# Mutating an antibody Fv against ribosomal protein L30e

The starting design is an antibody Fv modelled on the 50S ribosomal protein L30e from the DPANN group. All structures and binding effects here are computed predictions, not measurements.

Target: MAKKVEIGKEVTEIKKAIEVGKIVIGTQRTLKSLKLGRLKKIFLANNCPQRTKDDIEYYSKIANVEVVNLEEPNEELGTICKKQFSISVLSIPKEE

Starting design: VH: QVQLQESGPGLVKPSQTLSLTCSFSGFPLPASKLSFGWIRQPSGKGLEWLAYIKYDDKKYYNPSLKSRLTISKDTSKNQVSLKITSVTAADTAVYFCARRQFRAFAYWGQGTLVTVSS VL: DIQMTQSTSSLSASVGDRVTITCRASQRIFDYLAWYQQKPGKAVKLLIYYADILQSGVPSRFSGSGSGTDYTLTISSLQQEDFATYFCQQGSTGSITFGQGTKLEIK

Modelled complex:
């Protein structure tokens, strides 16, 4: 199944996280939370800058946090999150 | 104001190549960051997706028509084009271009009728 | 391909009615579902994307719901301008398919 795009559940997870107020928006907030071991899952926009993607992947591998590459570009993620700016990185914190 | 305008030949003879062009304007993003698709509708029938082209130039085609379809985007002219080879009467339809967004088609042109007839 | 079925091809209603239109996918599509409105001679209009997110400029009387394989478009109080054909569309994979349409007619 290498390289095959599977039917994703990403939009459902993101919508739920927004609804309950448990979503971390943006690169800096995600990197901070990732380094503190507070994240369950990270989503990257399709057009996330490569430097940002590399940083996220480096720390997420150390922290054993799943990183998902979305089909959606950052402009669409901004709209989905009801923000007036583009969003390249979203993340979901761990459950308490 | 977002606008999409399809243009096509109106009438095409069987076995020829159908060429369609969509001119777009009014989006708050440069053409290089926009994704577009083509959809058609035979008279009195439903919608059939043909192809879409992503902002990064990756192309996706309806599997049942893939061998006959070519989609392209010219960012310098603000145009998206579709070619359909070896047309038959089954290709008679109104052809729409639309902006692909949200895994859907957020803005549509008014459509252009193409009739395949001898 | 994922087949999209709108079991009702035509329905009649009066202004002010609450109207529901349903759409069923042949397999789970995980909320990658859109609803469209088509009026004769007009450009097709996106109403709902990701199953329940209202497109900008669409009146709040339109809403979407459902999950898995079963999805619904609701018009809470039908207006004269809502007379149209409504299509669902799945975008869960790289291949896109539409339902066959539901024509909403005024009584």
């Amino acid at each position: 199944m290498a390289k095959k795009v599977e039917i994703g559940k990403e939009v459902t997870e993101i919508k739920k996280a927004i609804e309950v107020g448990k979503i971390v928006i943006g690169t800096q907030r995600t990197l901070k939370s990732l380094k503190l071991g507070r994240l369950k899952k990270i989503f990257l926009a399709n057009n996330c800058p490569q430097r940002t993607k590399d940083d996220i992947e480096y720390y997420s591998k150390i922290a054993n946090v799943e990183v998902v590459n979305l089909e959606e570009p950052n402009e669409e993620l901004g709209t989905i999150c009801k923000k007036q700016f583009s969003i390249s990185v979203l993340s979901i914190p761990k459950e308490e | 104001q977002v606008q999409l305008q399809e243009s096509g030949p109106g009438l095409v003879k069987p076995s020829q190549t159908l060429s369609l062009t969509c001119s777009f304007s009014g989006f708050p993003l440069p053409a290089s960051k926009l994704s577009f698709g083509w959809i058609r509708q035979p008279s009195g029938k439903g919608l059939e997706w043909l192809a879409y082209i992503k902002y990064d130039d990756k192309k996706y085609y309806n599997p049942s028509l893939k061998s006959r379809l070519t989609i392209s985007k010219d960012t310098s002219k603000n145009q998206v084009s579709l070619k359909i080879t070896s047309v038959t009467a089954a290709d008679t339809a109104v052809y729409f271009c639309a902006r692909r967004q949200f895994r859907a088609f957020a803005y549509w042109g008014q459509g252009t009728l193409v009739t395949v007839s001898s | 391909d994922i087949q999209m079925t709108q079991s009702t091809s035509s329905l009649s209603a009066s202004v002010g009615d609450r109207v529901t239109i349903t759409c069923r996918a042949s397999q789970r599509i995980f909320d990658y579902l859109a609803w469209y409105q088509q009026k004769p001679g007009k450009a097709v209009k996106l109403l709902i994307y990701y199953a329940d997110i209202l497109q900008s400029g669409v009146p709040s009387r339109f809403s979407g719901s459902g999950s898995g394989t079963d999805y619904t478009l609701t018009i809470s109080s039908l207006q004269q301008e809502d007379f149209a054909t409504y299509f669902c569309q799945q975008g869960s994979t790289g291949s896109i398919t539409f339902g066959q349409g539901t024509k909403l007619e005024i009584k």

Numbering is sequential along each chain. Binder residues are marked heavy or light; all others belong to the target.

CDR-H3 faces an acidic stretch, where heavy Arg99, Arg100 and Arg103 form salt bridges among target Glu71, Glu72 and Glu75. Heavy Phe102 lies against target Glu76 and Thr79. The light chain covers the target from Ile7 to Lys15, with light Tyr50 also reaching target Glu72 and Ile80. Each variant is built on and compared with the baseline, the best design so far.

## 1. Heavy F102L, light F30N

Heavy F102L with light F30N gives a large predicted loss. The original rings rest on target Glu76 and Thr79, and on Ile7 and Lys9, respectively. Smaller side chains may cover these surfaces poorly, but no reliable pose emerges to show it.

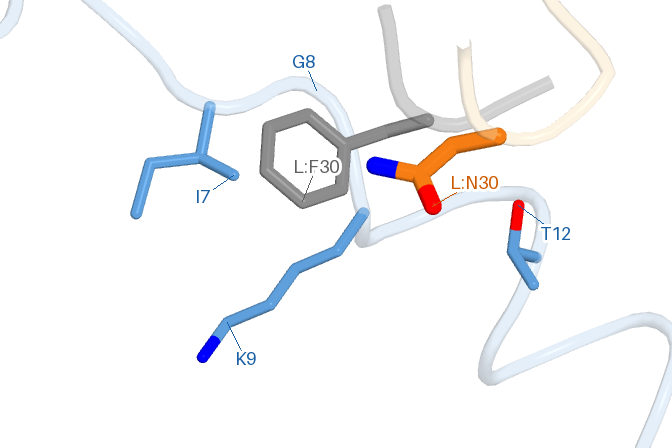
Light F30N near target Ile7, Gly8, Lys9 and Thr12, with the old side chain gray, the new one orange and the target blue. Only one of the repeated predictions is pictured each time, with dashes for its possible hydrogen bonds; the discussion ignores those that don't recur across predictions.

## 2. Heavy R99I, light Y32W/Y50P/S92G

Predicted binding is far weaker with heavy R99I and light Y32W/Y50P/S92G. The mutations remove the charge paired with target Glu75 and the tyrosines hydrogen-bonded to Glu10 and Glu72. Proline may also distort CDR-L2, though the variant cannot be placed with confidence.

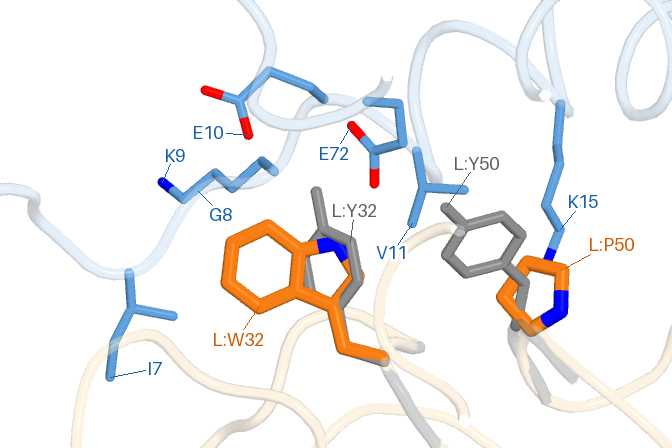
Light Y32W/Y50P laid onto the baseline pose, near target Glu10, Val11, Lys15 and Glu72.

## 3. Heavy F102E, light F30Y

Heavy F102E plus light F30Y produces a large predicted loss. The pose is uncertain, but replacing a ring with a carboxylate beside target Glu76 plausibly trades packing for repulsion.

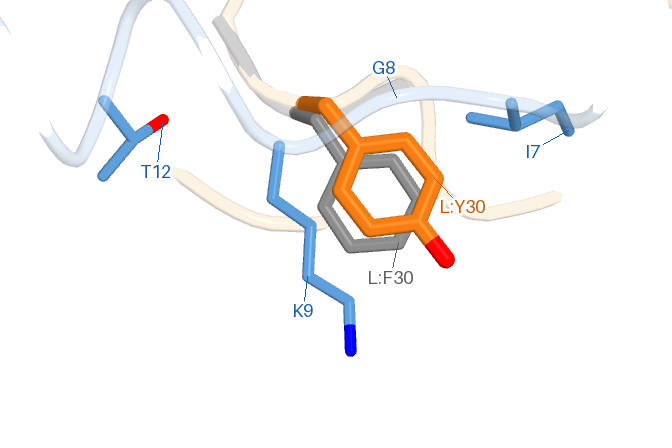
Light F30Y laid onto the baseline pose, near target Ile7, Gly8, Lys9 and Thr12.

## 4. Heavy F102L, light Y50V

With heavy F102L and light Y50V, predicted binding is much weaker. No dependable pose results. Valine cannot supply the tyrosine's hydrogen bond to target Glu72, and both replacements may be too small for the surface around Thr79 and Ile80.

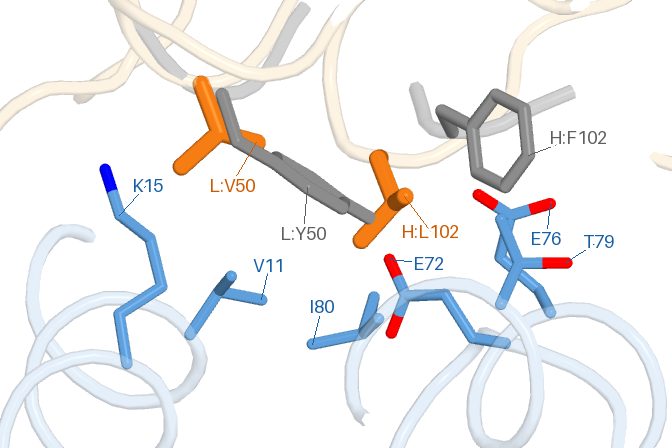
Heavy F102L and light Y50V near target Val11, Glu72, Glu76, Thr79 and Ile80.

## 5. Heavy Y55F/F102N, light D31M/Y32T

Heavy Y55F/F102N with light D31M/Y32T brings a large predicted loss. Gone are the ring against target Glu76, the charge paired with Lys15 and the tyrosine bonded to Glu10. The pose is unresolved, and the starting design remains the baseline.

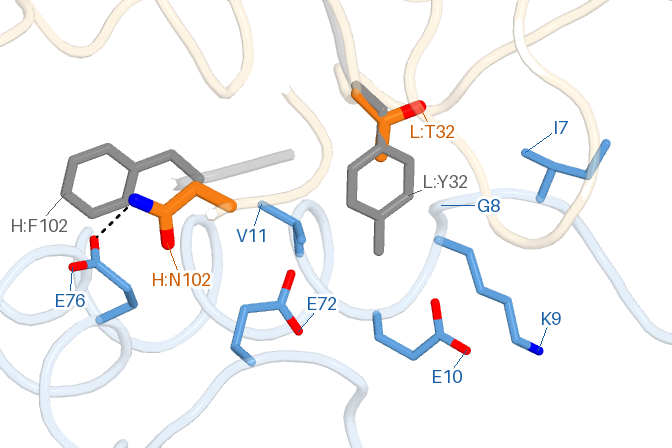
Heavy F102N and light Y32T near target Glu10, Val11, Glu72 and Glu76.

## 6. Heavy Y60F, light F30N/I53M/T93I

Heavy Y60F with light F30N/I53M/T93I yields a predicted gain and becomes the baseline. Light Asn30 hydrogen-bonds to the backbone of target Ile7 and Gly8, which a phenyl ring cannot do. Light Met53 extends to target Ile80, and light Ile93 meets target Val5 and Glu71 instead of Ile7. Heavy position 60 makes no lasting contact either way, while heavy Arg100 loses its salt bridge.

Light F30N also appears in variant 1, suggesting that heavy F102L drives that loss.

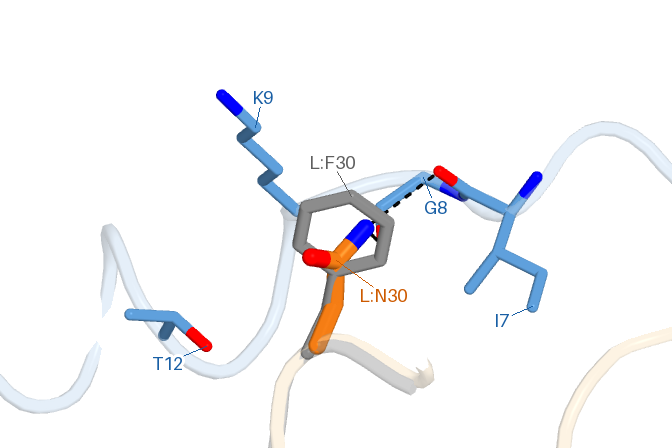
Light F30N beside target Ile7, Gly8, Lys9 and Thr12.

## 7. Heavy Y55H/F102N, light I29W/N30E

Predicted binding is far weaker for heavy Y55H/F102N with light I29W/N30E. Without a trustworthy pose, the causes are conjecture: the heavy Phe102 ring is missing, tryptophan may crowd target Ile7, and glutamate's side chain cannot donate hydrogen bonds as asparagine's does.

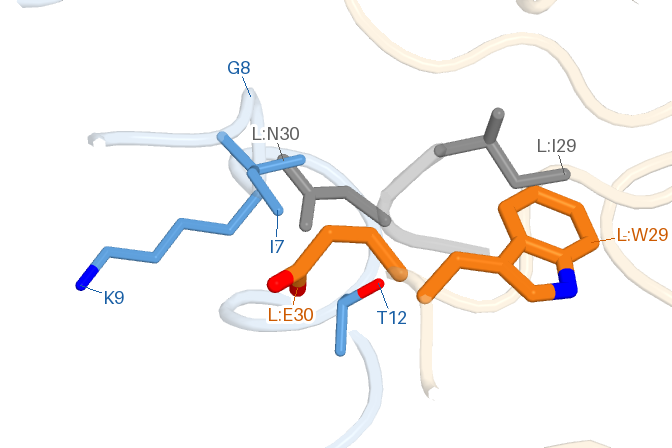
Light I29W/N30E beside target Ile7, Gly8, Lys9 and Thr12.

## 8. Heavy Y55T, light D31V/Y32S/Y49S

Heavy Y55T with light D31V/Y32S/Y49S leaves predicted binding about level and is not kept. The mutated residues give up hydrogen bonds to target Asn46 and Glu10 and a salt bridge to Lys15; light position 49 is peripheral. Heavy Arg99 also releases target Glu75. New salt bridges from heavy Arg100 to target Glu71 and heavy Arg103 to target Glu10 may compensate.

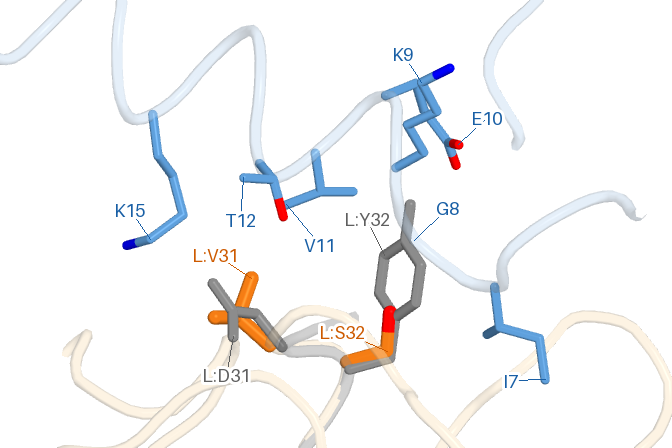
Light D31V/Y32S near target Ile7, Glu10, Val11, Thr12 and Lys15.

## 9. Heavy K54R/Y55T/Q101R, light D31E

Predicted binding is stronger with heavy K54R/Y55T/Q101R and light D31E, and all are carried forward. In CDR-H2, heavy Arg54 exchanges a hydrogen bond to target Asn46 for a salt bridge to Glu71, while heavy Thr55 still bonds to target Asn46. Heavy Arg101 pairs with target Glu75 and hydrogen-bonds to Thr79. Heavy Arg100 and Arg103 gain salt bridges too.

Light Glu31 only grazes target Lys15, so better charge matching on the acidic stretch seems the likelier explanation.

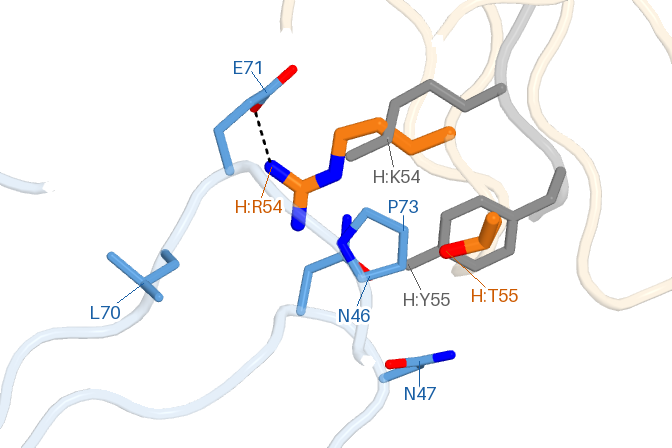
Heavy K54R/Y55T near target Asn46, Asn47, Glu71 and Pro73.

## 10. Heavy L29H/R101K, light N30D/I93V

Heavy L29H/R101K with light N30D/I93V shows a large predicted loss. Light Asp30 lacks the amide donor and loses the bonds to the target backbone at Ile7 and Gly8. Heavy Lys101 holds target Glu75 but no longer bonds to Thr79. These losses apparently outweigh a new hydrogen bond from heavy His29 to target Glu75. Light Val93 still touches target Glu71.

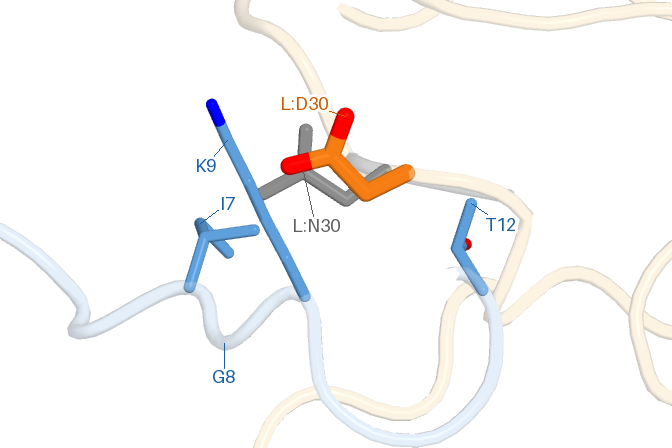
Light N30D beside target Ile7, Gly8, Lys9 and Thr12.

## 11. Light N30Y/E31S

Light N30Y/E31S weakens predicted binding. Tyrosine lies against target Ile7 and Lys9 but forfeits the backbone bonds at Ile7 and Gly8, a probable cost. Light position 31 stays marginal, and heavy Arg103 loses its bridge to target Glu10.

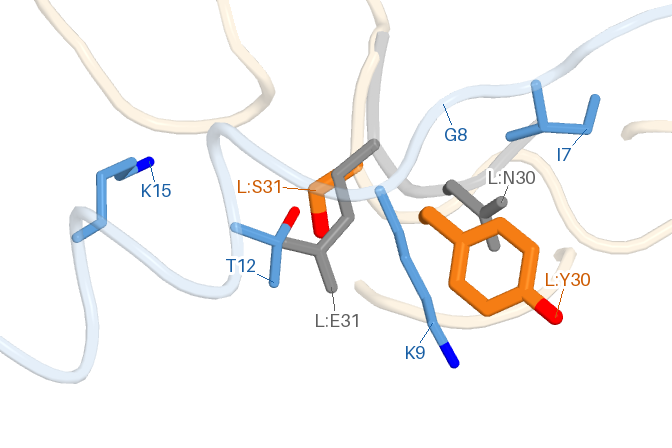
Light N30Y/E31S near target Ile7, Gly8, Lys9, Thr12 and Lys15.

## 12. Heavy K33L, light I93V

Heavy K33L with light I93V makes little predicted difference, so the baseline stands. Leucine only brushes target Asn47, and valine meets Glu71 as isoleucine does. Light I93V is therefore an unlikely cause of the loss in variant 10.

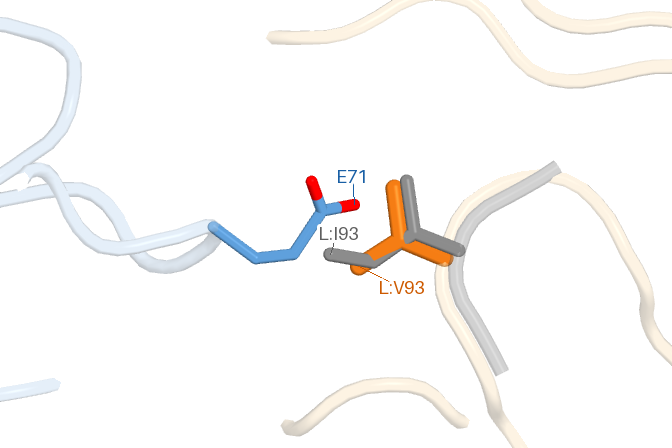
Light I93V beside target Glu71.

## 13. Heavy L29S, light N30Y

Combining heavy L29S and light N30Y gives a predicted loss. The short serine drops leucine's contact with target Glu75. As in variant 11, the bonds to the Ile7 and Gly8 backbone and the bridge to Glu10 disappear, which points toward the shared tyrosine without isolating it.

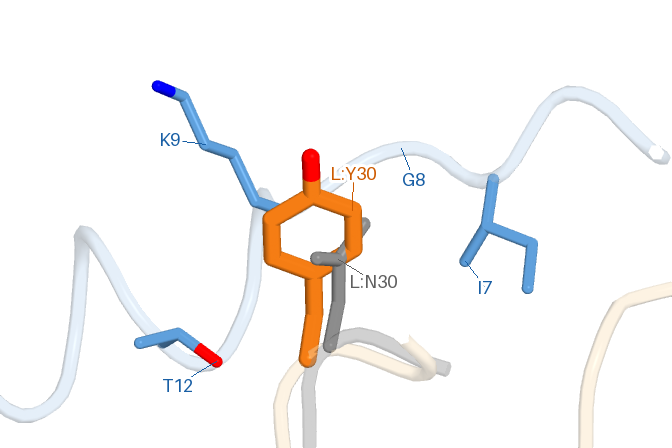
Light N30Y beside target Ile7, Gly8, Lys9 and Thr12.

## 14. Light Y32I/S92A

Light Y32I/S92A strengthens predicted binding and becomes the baseline. Isoleucine sheds the tyrosine's hydrogen bonds but stays against target Ile7 and Val11, and alanine keeps serine's contact with Ile7. Compact nonpolar side chains may suit this hydrophobic patch better. Light Glu31 also gains a salt bridge to target Lys15.

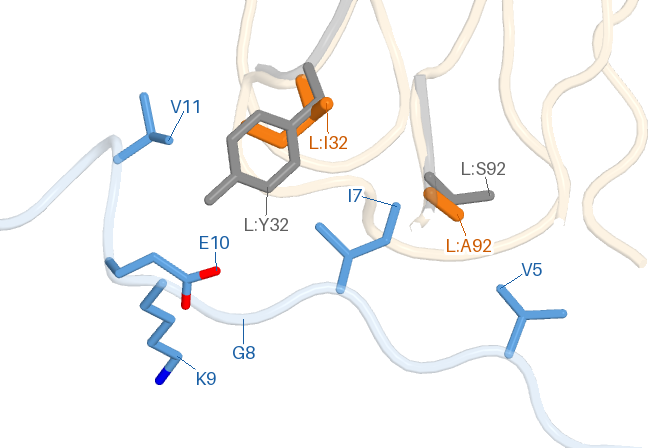
Light Y32I/S92A near target Val5, Ile7, Glu10 and Val11.

## 15. Heavy L29V/Y52F/D56T/R103N

Heavy L29V/Y52F/D56T/R103N leads to a large predicted loss, and the Fv sits differently. Neutral heavy Asn103 cannot keep the salt bridges to target Glu10 and Glu72, and heavy Phe52 lacks the hydroxyl for bonding to target Glu71. Heavy Val29 and Thr56 make no stable contact. The lost polar links may help set the baseline's orientation.

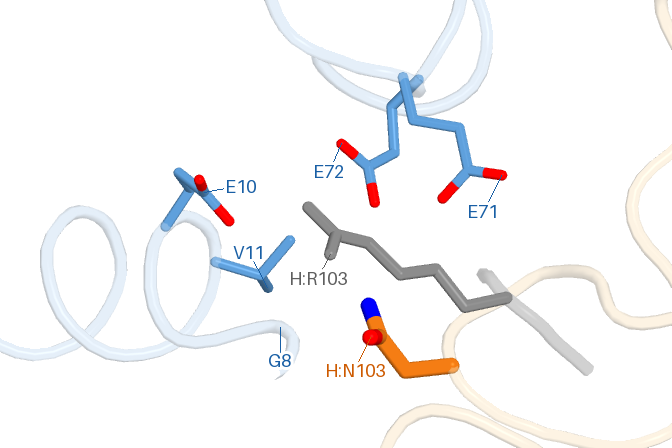
Heavy R103N near target Glu10, Val11, Glu71 and Glu72.

## 16. Heavy R103N, light R28K/Y50N/D52W

Predicted binding is much weaker with heavy R103N and light R28K/Y50N/D52W. The variant removes the arginine and tyrosine that hold target Glu72, plus an aspartate paired with Lys15. These are plausible causes, but no convincing pose confirms them.

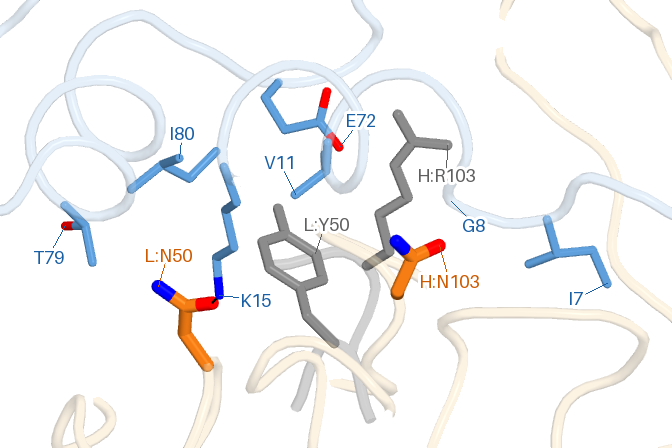
Heavy R103N and light Y50N near target Val11, Lys15, Glu72 and Ile80.

## 17. Light I32R/Y50F

Light I32R/Y50F results in a predicted loss. Arginine adds a salt bridge to target Glu10 and a bond to the Gly8 backbone, but neighbouring light residues lose their packing against target Ile7 and Lys9. Phenylalanine retains Val11 and Ile80 but cannot hydrogen-bond to Glu72. Either disturbed packing or the missing hydroxyl could be responsible.

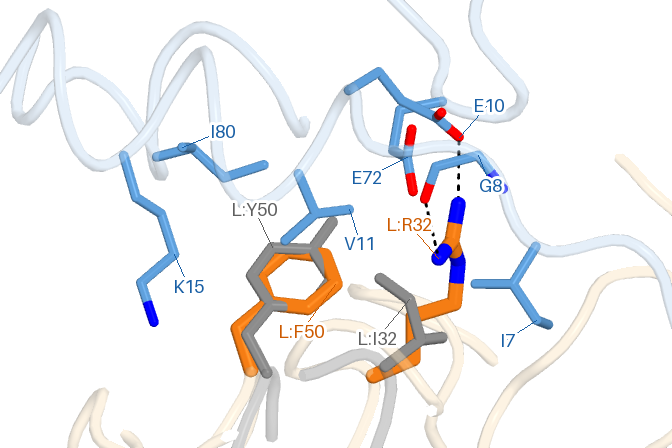
Light I32R/Y50F near target Ile7, Gly8, Glu10, Val11 and Glu72.

## The final design and what the target favors

Variant 14 is the best design, with far stronger predicted binding than the start and a confidently modelled interface. It carries heavy K54R/Y55T/Y60F/Q101R and light F30N/D31E/Y32I/I53M/S92A/T93I.

Final design: VH: QVQLQESGPGLVKPSQTLSLTCSFSGFPLPASKLSFGWIRQPSGKGLEWLAYIRTDDKKFYNPSLKSRLTISKDTSKNQVSLKITSVTAADTAVYFCARRRFRAFAYWGQGTLVTVSS VL: DIQMTQSTSSLSASVGDRVTITCRASQRINEILAWYQQKPGKAVKLLIYYADMLQSGVPSRFSGSGSGTDYTLTISSLQQEDFATYFCQQGAIGSITFGQGTKLEIK

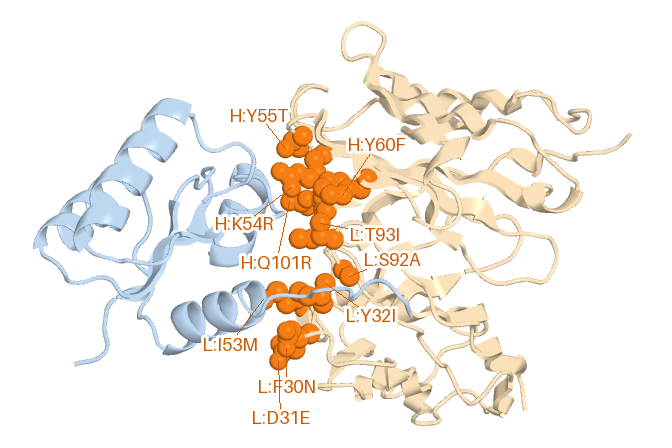
The final complex, with the target pale blue, the binder pale orange and side chains that differ from the start as orange spheres.

Because mutations always come in groups, preferences at single positions are inferences. On the heavy chain, the predictions favor arginines at 54, 99, 100, 101 and 103, facing target Glu10, Glu71, Glu72 and Glu75. They also favor heavy Phe102 against the target helix bearing Glu76, Thr79 and Ile80.

On the light chain, they favor asparagine at 30 to bond with the target backbone, compact nonpolar residues at 32 and 92 around target Ile7, and tyrosine at 50 for both its ring and its hydroxyl. Acidic residues at light 31 and 52 complement target Lys15.

The predictions argue against replacing heavy Phe102, heavy Arg103 or light Tyr50, and against an acid or tyrosine at light 30. Near the target's hydrophobic Ile7 and Val11, they appear to favor close packing over additional polar bonds.